Improving a Minibinder Against a Nucleotidyl Transferase Domain

Target, a polymerase nucleotidyl transferase domain-containing protein from unclassified Deltaproteobacteria (possibly one domain of it): MAPTKIRKIVEKFKVGLRKAGFPPVRVYLFGSHARNEARRDSDIDICLVSREFKRHKERYRSEAVYIAFRTDPSIQLVLADPEEFKSNRLSPLFSRIRKEAIAA
Starting minibinder, 75 residues: MELTKEEKLLLKRLISTLEEIGGPEDMEIIAEAYKEMSPKDFFKFLIKLFNSYSVEDESEEVKELKEAIEEVQKQ

The two are predicted to dock like this:
């Protein structure tokens, strides 16, 4: 389970996305915070999953990163559609994310 | 605080690369960020945006820029 500080940052980010009119997204914490190996300066690695990102990822990416940066500059985003998220063939990254991910 | 000469050079490379790999919405957000953020925050923001793309793009240009960013952040 993620520390209280990280959970609060992720919740604030989710509120920001909703206020900006984003479609519903699944939010996954991964990386060092998910592995409980984070250092003080570690990025907060977050994967956003939505079927809207299959055709509209560029539309959402820069705005999501902007909202994330205004929420906490430590947030680092990856956006995926569900097919990318489930696929082992497209990227080793998503295989690693699925193994580490904590639903947030 | 001001950007170093190395950071300024990387900033130019970041903007140029983001123009090529992104789209009009990206450039609008970048312009808004430029107006609202300090130079240090703007540099950090561009790195976060670039990193969100570079996960999907393994071209030699993107890999080289990623390495250059890591080197500057190490110092």
């Amino acid at each position: 389970m993620a520390p209280t500080k990280i959970r609060k940052i992720v919740e604030k980010f989710k509120v920001g996305l909703r206020k900006a009119g984003f479609p519903p997204v699944r939010v996954y914490l991964f990386g060092s915070h998910a592995r409980n190996e984070a250092r003080r300066d570690s990025d907060i690695d977050i994967c956003l999953v939505s079927r809207e990102f299959k055709r509209h990822k560029e539309r959402y990416r820069s705005e999501a990163v902007y909202i994330a940066f205004r929420t906490d500059p430590s947030i680092q985003l990856v956006l995926a559609d569900p097919e990318e998220f489930k696929s082992n063939r497209l990227s080793p990254l998503f295989s690693r994310i699925r193994k580490e991910a904590i639903a947030a | 605080m001001e950007l170093t000469k190395e950071e300024k050079l990387l900033l130019k490379r970041l903007i140029s690369t983001l123009e090529e790999i992104g789209g009009p919405e990206d450039m609008e957000i970048i312009a808004e960020a430029y107006k609202e953020m300090s130079p240090k925050d703007f540099f950090k923001f561009l790195i976060k945006l670039f990193n969100s793309y570079s996960v999907e793009d393994e071209s030699e240009e993107v890999k080289e820029l990623k390495e250059a960013i890591e080197e500057v952040q190490k110092q």

The site on the target is built around a helix that presents Arg61, Ser62, Val65, Tyr66 and Phe69. Beside it run a strand holding Gln76 and Leu77, a loop with Asp43, and a second patch near Leu93 and Phe94. It therefore offers a greasy, partly aromatic centre with charged and polar groups around it. The binder met it mostly with its second and third helices. Phe45 sat against Val65, Tyr66 and Phe69, while Lys48 paired with Asp43. Every structure and every ranking below was computed, not measured, so whether any of these designs really binds is unknown. Each candidate was compared with the incumbent, the best design up to that point, which at first was the starting design.

The first candidate carried two swaps, Glu25 to Asn and Phe45 to Leu. Glu25, on the second helix, only grazed the target's Ser62, whereas Phe45, on the third, lay against Val65, Tyr66 and Phe69. The pair came out behind in the prediction, and the incumbent stayed. Asn25 now touched Arg59, but Leu45 kept only Tyr66 and Phe69, and contacts from the binder's Asp26, Glu32 and Ala33 disappeared. Leucine has no aromatic ring to fill the space phenylalanine had filled, which may have contributed, though the two swaps cannot be separated.

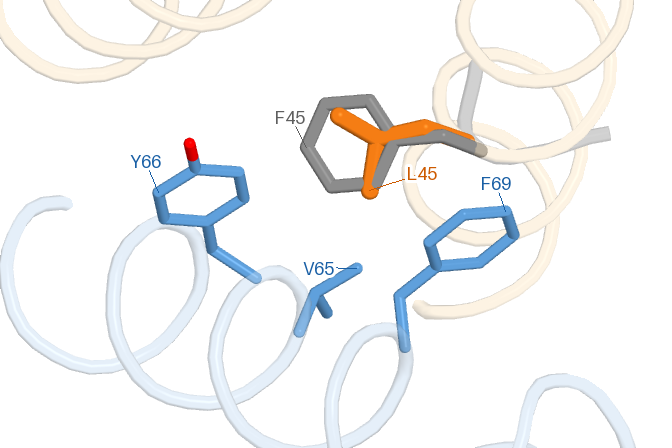
Phe45 to Leu beside the target's Val65, Tyr66 and Phe69, with the old side chain in gray, the new one in orange and the target's residues in blue. Here and below, any dashes link polar atoms that lie close in one sampled model; some don't hold up in repeat predictions, and the text doesn't count them.

Four swaps were then made together: Phe45 to Ile, Asn51 to Thr, Tyr53 to Asn and Glu56 to Tyr. Phe45 had its aromatic cluster, Asn51 hydrogen-bonded the target's Gln76, Tyr53 leaned on Arg61, and Glu56, in the loop after the third helix, had no steady partner. In the prediction this candidate came out far behind, leaving the incumbent in place. The model did not settle on a trustworthy placement, so there are no new contacts to interpret. Three residues that had been touching the target changed at once, and the blame cannot be divided among them.

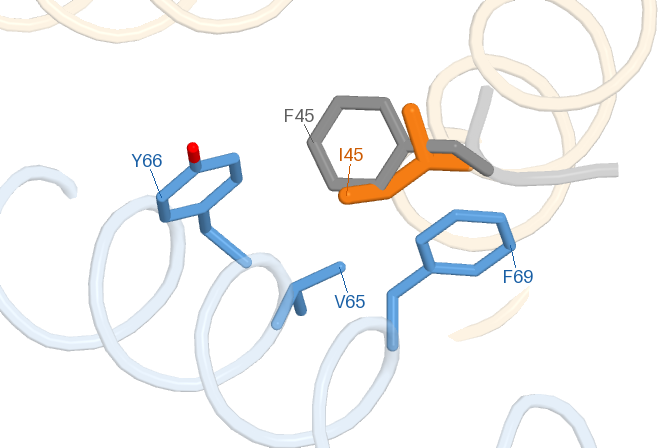
Phe45 to Ile, shown with the target's Val65, Tyr66 and Phe69.

A single swap followed, Ser52 to Tyr. Ser52 is a small residue on the third helix, and it rested against the target's Arg61. The candidate came out far behind in the prediction, and the incumbent was kept. Again the binder had no reliable placement. Because nothing else changed, the result belongs to this swap, and the likely reason is size: a tyrosine is much bulkier than a serine, and this position lies close to the target.

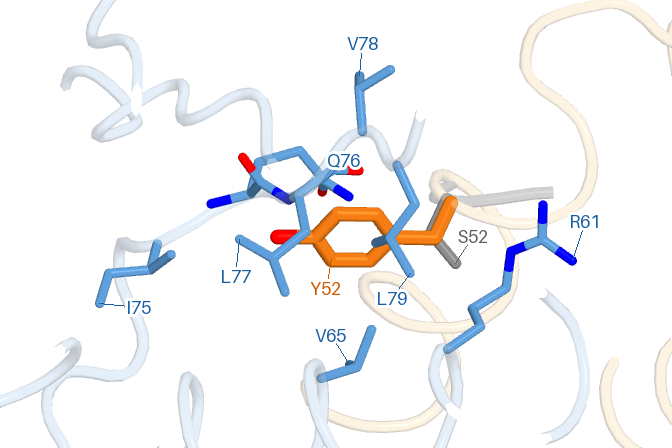
Ser52 to Tyr, laid onto the earlier design's pose, near the target's Arg61, Val65 and the strand from Ile75 to Leu79.

Next came Lys44 to Tyr with Phe45 to Met. Both old residues lie on the third helix, Lys44 against the target's Phe69 and Phe45 against Val65, Tyr66 and Phe69. This candidate, too, came out behind in the prediction, so the incumbent did not change. Tyr44 still touched Phe69, but Met45 no longer reached Val65. Ser52 gained hydrogen bonds to Arg61 and to the backbone of Leu77, while Asp26, Glu32 and Met37 each lost a contact. The missing aromatic ring at position 45 is a possible cause, but the paired swap keeps that uncertain.

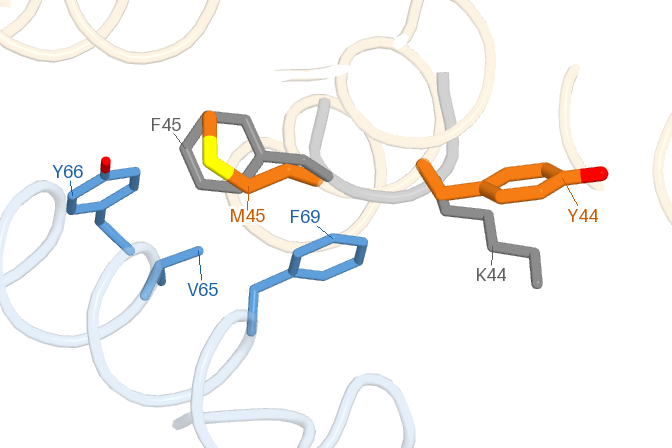
Lys44 to Tyr and Phe45 to Met, near the target's Val65, Tyr66 and Phe69.

Glu32 to Ser and Leu49 to Thr were tried as a pair. Glu32, on the second helix, lay along the target's Tyr66, and Leu49, on the third, was set against Arg61, Ser62 and Val65. The prediction placed the candidate behind, and the incumbent remained. Ser32 reached nothing steadily, and Thr49 made only slight contact with Ser62 and Val65, although Ser52 gained a hydrogen bond to the backbone of Leu77. Both new side chains are smaller than the old ones, so lost contact area is a reasonable inference for the pair.

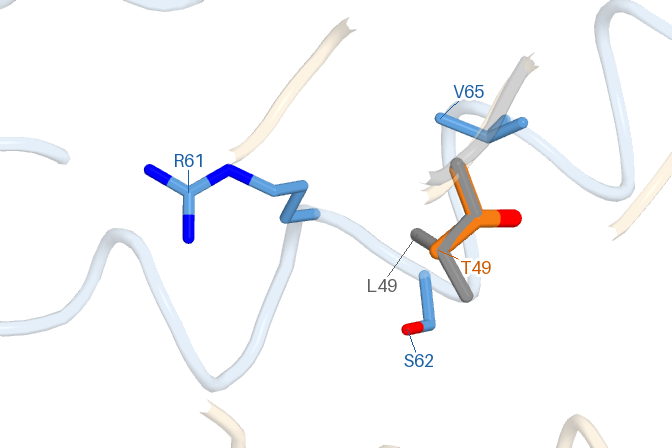
Leu49 to Thr, near the target's Arg61, Ser62 and Val65.

Glu56 to Gln was tested alone. This loop residue had no steady contact with the target in the incumbent. In the prediction the candidate came out level, so the swap was not carried forward. Gln56 did come to rest on the target's Phe94. The swap removes a negative charge and keeps a similar size, a modest change at the edge of the interface, which may be why so little moved.

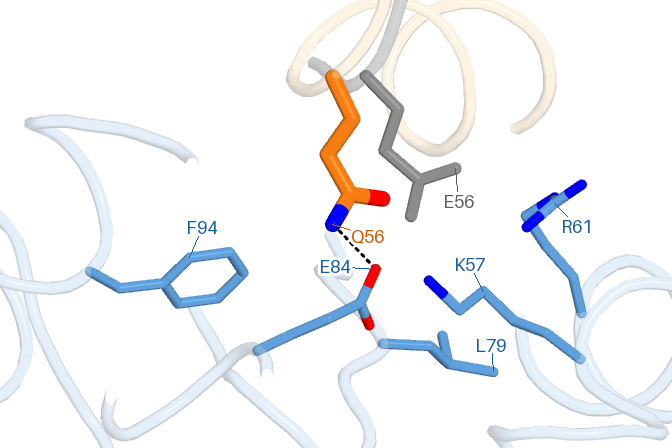
Glu56 to Gln, with the target's Lys57, Arg61, Leu79, Glu84 and Phe94.

Gln73 to Arg changed the binder's last helix, where Gln73 had no steady partner on the target. The candidate finished level with the incumbent in the prediction, and the incumbent stayed. Arg73 came just within reach of the target's Asp43, an oppositely charged residue, but the contact was slight. Elsewhere Glu36 lost its hydrogen bond to Tyr66. A weak contact gained and a bond lost may roughly offset each other.

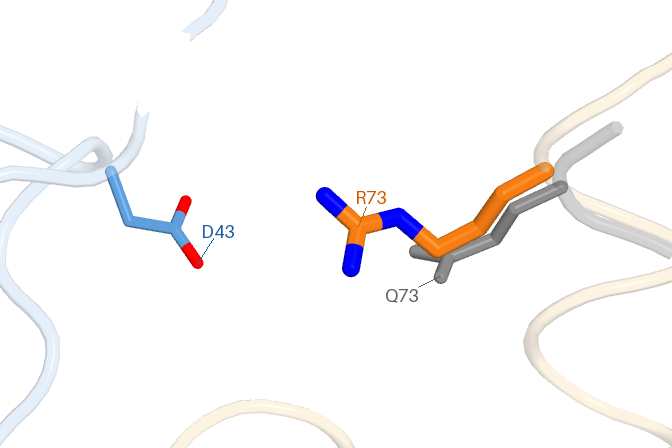
Gln73 to Arg, near the target's Asp43.

Four swaps came next: Glu32 to Arg, Phe45 to Tyr, Lys48 to Leu and Glu56 to Asp. Glu32 touched Tyr66, and Phe45 held its place against Val65, Tyr66 and Phe69. Lys48 formed a salt bridge with Asp43 and used its backbone to hydrogen-bond Gln76, while Glu56 had no steady contact. Far behind is where this candidate came out in the prediction, and the incumbent was retained. Some new contacts looked attractive: Arg32 paired with Glu63, and Tyr45 kept its neighbours and hydrogen-bonded the backbone of Ser62. Leu48, however, sat on Phe69 and Pro73, without its old links to Asp43 and Gln76. An uncharged leucine cannot replace lysine's salt bridge, which may have mattered, but four swaps leave this unproven.

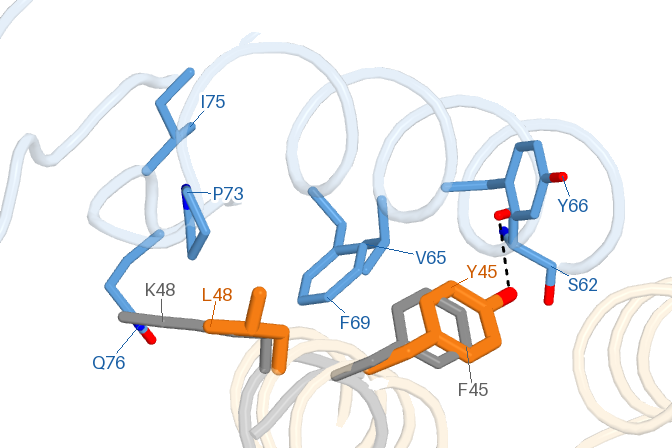
Phe45 to Tyr and Lys48 to Leu, with the target's Ser62, Val65, Tyr66, Phe69, Pro73, Ile75 and Gln76.

The following candidate paired Ile29 to Met with Ser52 to Thr. Ile29, on the second helix, touched the target's Ser62 and Tyr66, and Ser52 touched Arg61. This one came out ahead in the prediction and became the new incumbent, with both swaps carried forward. Met29 extended its contact to Glu63. Thr52 hydrogen-bonded Arg61 through both backbone and side chain, and also touched Leu77. Glu25 and Tyr53 gained contacts as well, while Glu32 and Ala33 let go of Tyr66. Threonine adds only a little bulk and keeps the hydroxyl, which plausibly suits this tight spot, though the gain belongs to the pair.

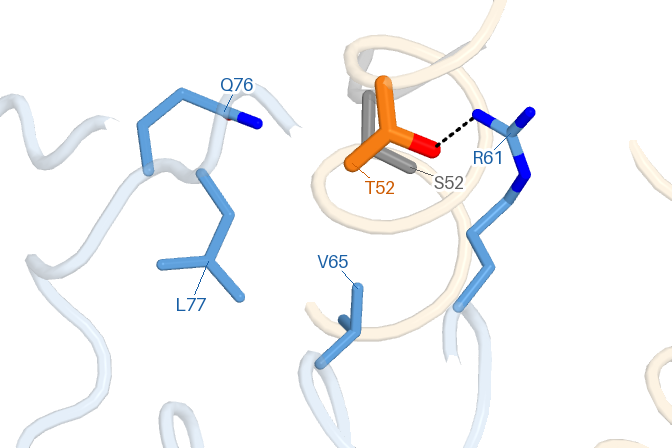
Ser52 to Thr, near the target's Arg61, Val65, Gln76 and Leu77.

On that new background, Glu32 to Lys was tried alone. Glu32 no longer had a steady partner on the target. The candidate came out ahead in the prediction, and Lys32 joined the incumbent. Lys32 lay against Tyr66, restoring a contact there. A long, positively charged side chain beside an aromatic ring is a favourable match, and this is the likely reason. Since nothing else was changed, the gain can be assigned to this swap.

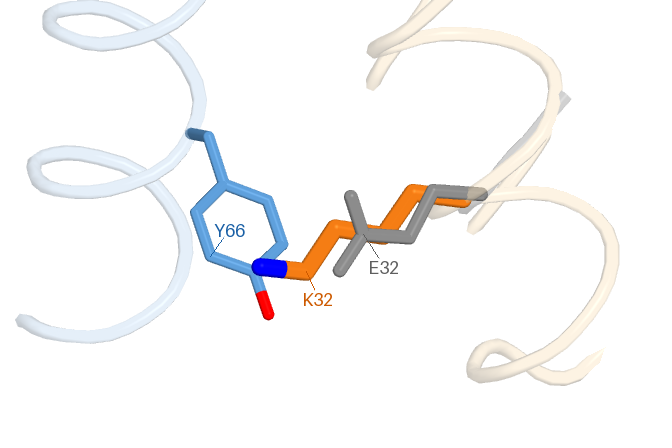
Glu32 to Lys, near the target's Tyr66.

Glu25 to Arg reversed a charge at the start of the second helix. Glu25 lay against Arg59 and hydrogen-bonded Ser62 through its backbone. Neither ahead nor behind, the candidate came out level in the prediction, and Glu25 was kept. Arg25 retained both contacts but now placed like charge near Arg59. The backbone bond does not depend on the side chain's charge, which may be why the reversal cost so little.

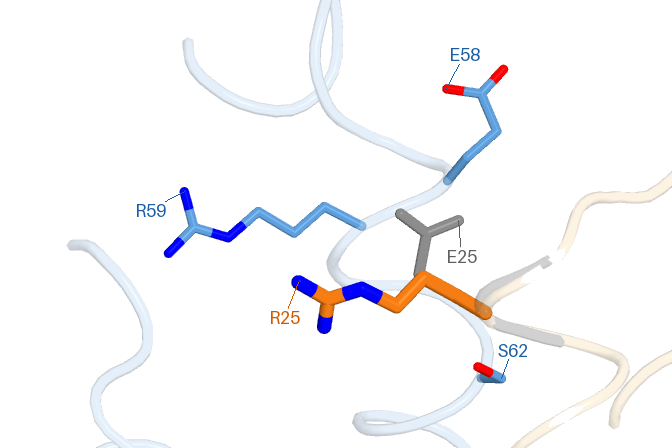
Glu25 to Arg, near the target's Glu58, Arg59 and Ser62.

Another group of four followed: Asp26 to Asn, Lys32 to Asn, Lys44 to Glu and Tyr53 to Trp. Asp26 hydrogen-bonded Ser62 but sat near the like-charged Glu58. Lys32 touched Tyr66, Lys44 touched Phe69 and Pro73, and Tyr53 hydrogen-bonded Glu58 and Arg61. The candidate came out far behind in the prediction, and the incumbent survived. No dependable placement was found, so contacts cannot explain the result. Removing positive charge at two positions may have hurt, but the group does not show which swap mattered.

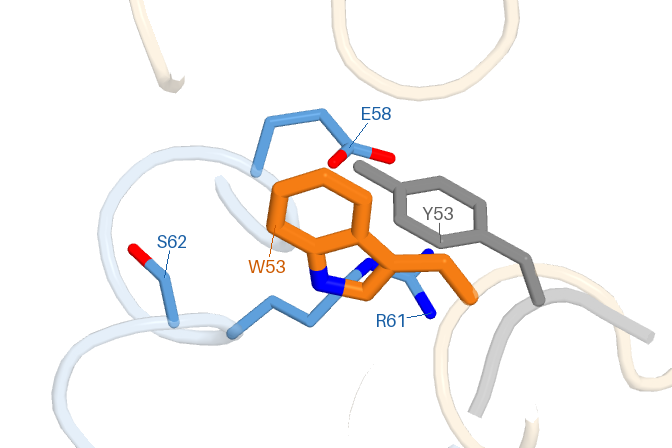
Tyr53 to Trp, laid onto the earlier design's pose, near the target's Glu58, Arg61 and Ser62.

Lys44 to Leu was tested by itself. Lys44, on the third helix, was in contact with the target's Phe69 and Pro73. The two designs came out level in the prediction, and lysine remained. Leu44 kept Phe69 but lost Pro73. Leucine is greasy enough to sit comfortably on a phenylalanine, which may make up for the shorter reach.

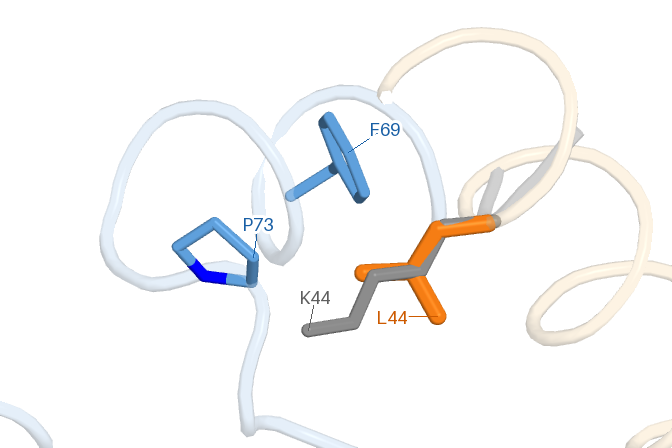
Lys44 to Leu, near the target's Phe69 and Pro73.

Then came Glu25 to Ile, Asp26 to Gln, Lys48 to Arg and Tyr53 to Gln. Glu25 touched Arg59 and had its backbone bond to Ser62, Asp26 hydrogen-bonded Ser62, Lys48 linked Asp43 and Gln76, and Tyr53 bonded to Glu58 and Arg61. As a set they came out behind in the prediction, so none was kept. Arg48 held Asp43 and added bonds along Pro73, Ile75 and Gln76. Against that, Ile25 lost the bond to Ser62, Gln26 touched only Glu58, Gln53 touched only Arg61, and Thr52 lost its bonds to Arg61. The richer contacts at position 48 evidently did not make up for the rest, and the contacts do not show which loss counted most.

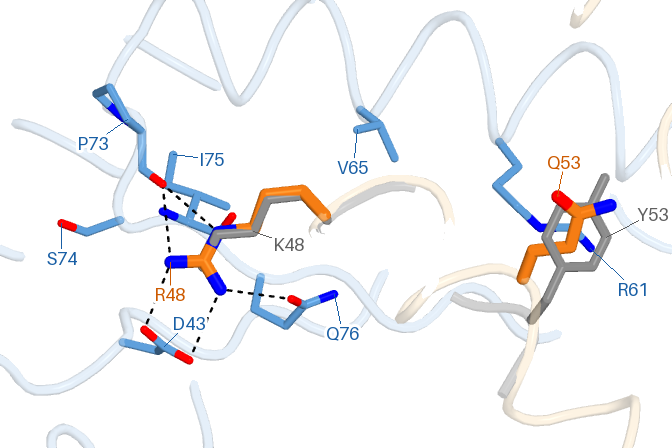
Lys48 to Arg and Tyr53 to Gln, with the target's Asp43, Arg61, Val65, Pro73, Ser74, Ile75 and Gln76.

The next set was Leu10 to Ala, Tyr53 to Ile, Glu56 to Gln and Glu71 to Ala. Leu10 and Glu71, on the first and last helices, had no steady contact. Tyr53 bonded to Glu58 and Arg61, and Glu56 paired with Lys57 but sat near the like-charged Glu84. This candidate came out ahead in the prediction, and all four swaps passed into the new incumbent. Ile53 kept only Arg61, while Gln56 hydrogen-bonded Ser91 and touched Leu93. Asp26 formed a salt bridge with Arg61, and Thr52 touched Val65 but gave up its bonds to Arg61. Neutral Gln56 avoids the repulsion from Glu84, one possible contribution, but the gain cannot be credited to any single swap.

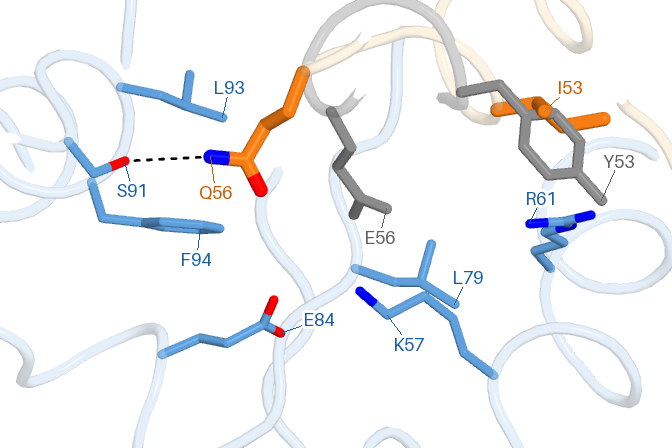
Tyr53 to Ile and Glu56 to Gln, with the target's Lys57, Arg61, Leu79, Glu84, Ser91, Leu93 and Phe94.

Asn51 to Arg was made alone on the third helix, where Asn51 touched and hydrogen-bonded the target's Gln76. The candidate came out level in the prediction, and asparagine stayed. Arg51 still lay against Gln76 but without the hydrogen bond. Asp26 gained a bond to Ser62 while Glu25 lost its own. Arginine's longer side chain may keep enough contact to offset the missing bond.

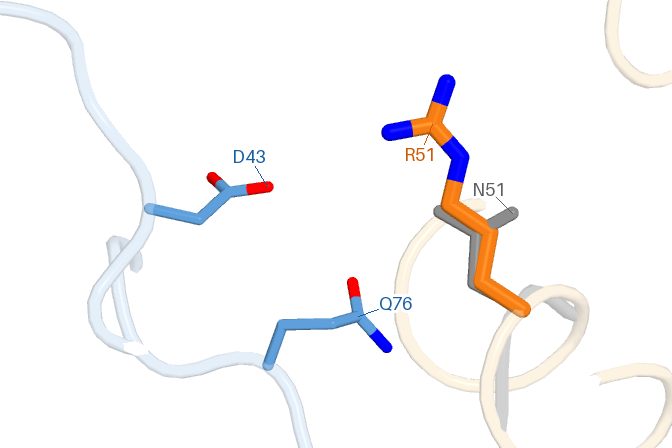
Asn51 to Arg, near the target's Asp43 and Gln76.

Val55 to Ala trimmed a loop residue that rested on the target's Leu93. Once more the comparison came out level in the prediction, with valine retained. Ala55 made only faint contact with Val78 and Leu93, while neighbouring Gln56 gained contact with Phe94. That gain may have compensated for the smaller side chain.

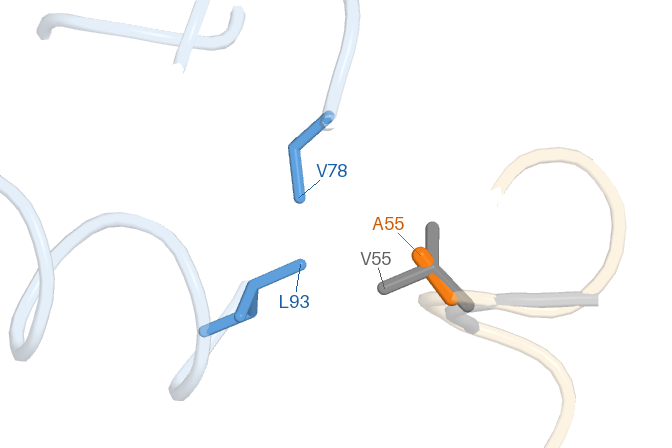
Val55 to Ala, near the target's Val78 and Leu93.

Four more swaps were combined: Gly22 to Asp, Glu25 to Asn, Lys44 to His and Thr52 to Trp. Gly22 just brushed Arg61, Glu25 touched Arg59 and bonded to Ser62 through its backbone, and Lys44 touched Phe69. Thr52 sat on Val65, with hydrogen bonds to Gln76 and the backbone of Leu77. The candidate came out far behind in the prediction, and the incumbent held. No reliable placement emerged. Tryptophan's bulk at position 52 is a plausible cause, in keeping with the earlier tyrosine there, but the other three swaps leave doubt.

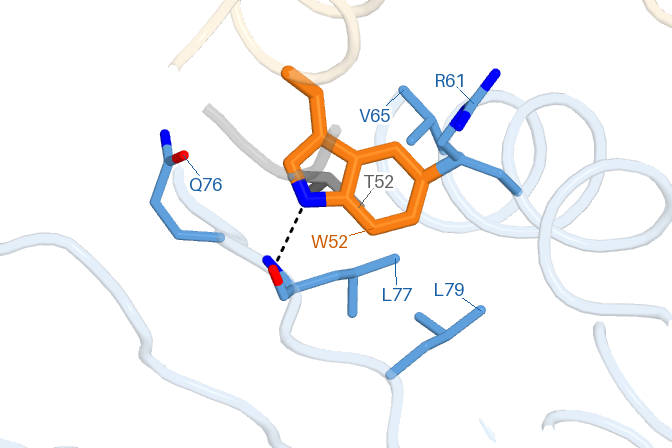
Thr52 to Trp, near the target's Arg61, Val65, Gln76, Leu77 and Leu79.

Asn51 to Arg returned, this time with Lys74 to Ala. Asn51 had its contact and hydrogen bond with Gln76, and Lys74, on the last helix, touched nothing steadily. The prediction had the candidate level, and neither swap was adopted. Arg51 again touched Gln76 without the bond, and Ala74 remained clear of the target. A residue with no partner has little direct contact to lose, which fits the small effect.

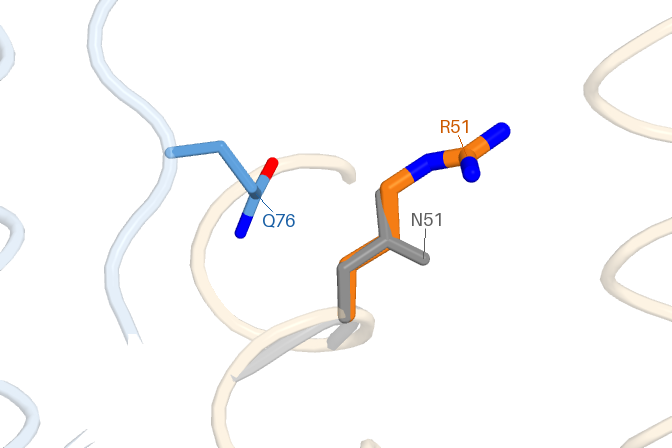
Asn51 to Arg, near the target's Gln76.

The overall best was therefore the incumbent that took in Ala10, Ile53, Gln56 and Ala71, on top of Met29, Lys32 and Thr52. It came out far ahead of the starting design in the prediction, with a confidently modelled interface.

Final design: MELTKEEKLALKRLISTLEEIGGPEDMEMIAKAYKEMSPKDFFKFLIKLFNTISVQDESEEVKELKEAIEAVQKQ

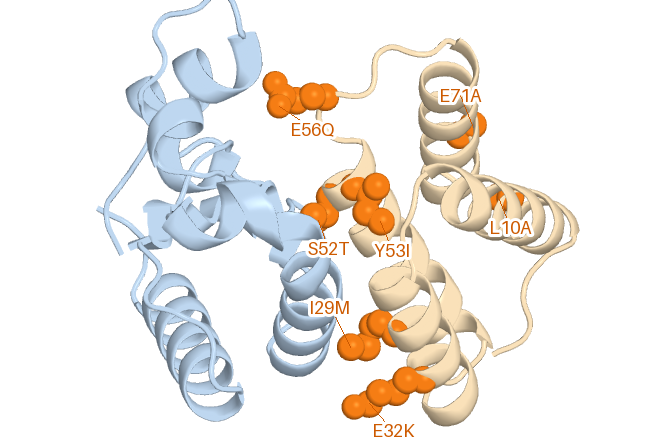
The whole final complex, with the target in pale blue, the binder in pale orange and the side chains that differ from the start as orange spheres.

What the predictions favor is a binder whose second and third helices cover the target's Ser62 to Phe69 stretch. At the centre, position 45 held a phenylalanine throughout. Leucine, isoleucine, methionine and tyrosine all appeared there only in candidates that came out behind, always with other swaps, so the preference is suggested rather than proven. Leucine at 49 and methionine at 29 add greasy contact around the same helix, but each was tested only in company.

Position 52 wants a small side chain. Threonine arrived in a pair that came out ahead, and tyrosine alone came out far behind, so a large aromatic residue is the clearest thing to avoid. Position 32 favors lysine against Tyr66, a gain seen in isolation. Lysine at 48 links Asp43 and Gln76 and seems worth keeping, since leucine and arginine there appeared only in groups that fell behind. Glutamine at 56 suits the edge near Ser91 and Leu93. It was level alone and later part of a group that came out ahead. Isoleucine at 53 was in that group too, so its own share is unknown.

Other positions look forgiving in the single tests: arginine at 25, leucine at 44, arginine at 51 and alanine at 55 all came out level. More contacts did not guarantee a better ranking, as arginine at 48 showed. The predictions favor protecting the greasy centre and the link to Asp43, keeping position 52 small, and testing swaps singly wherever the cause of a change matters.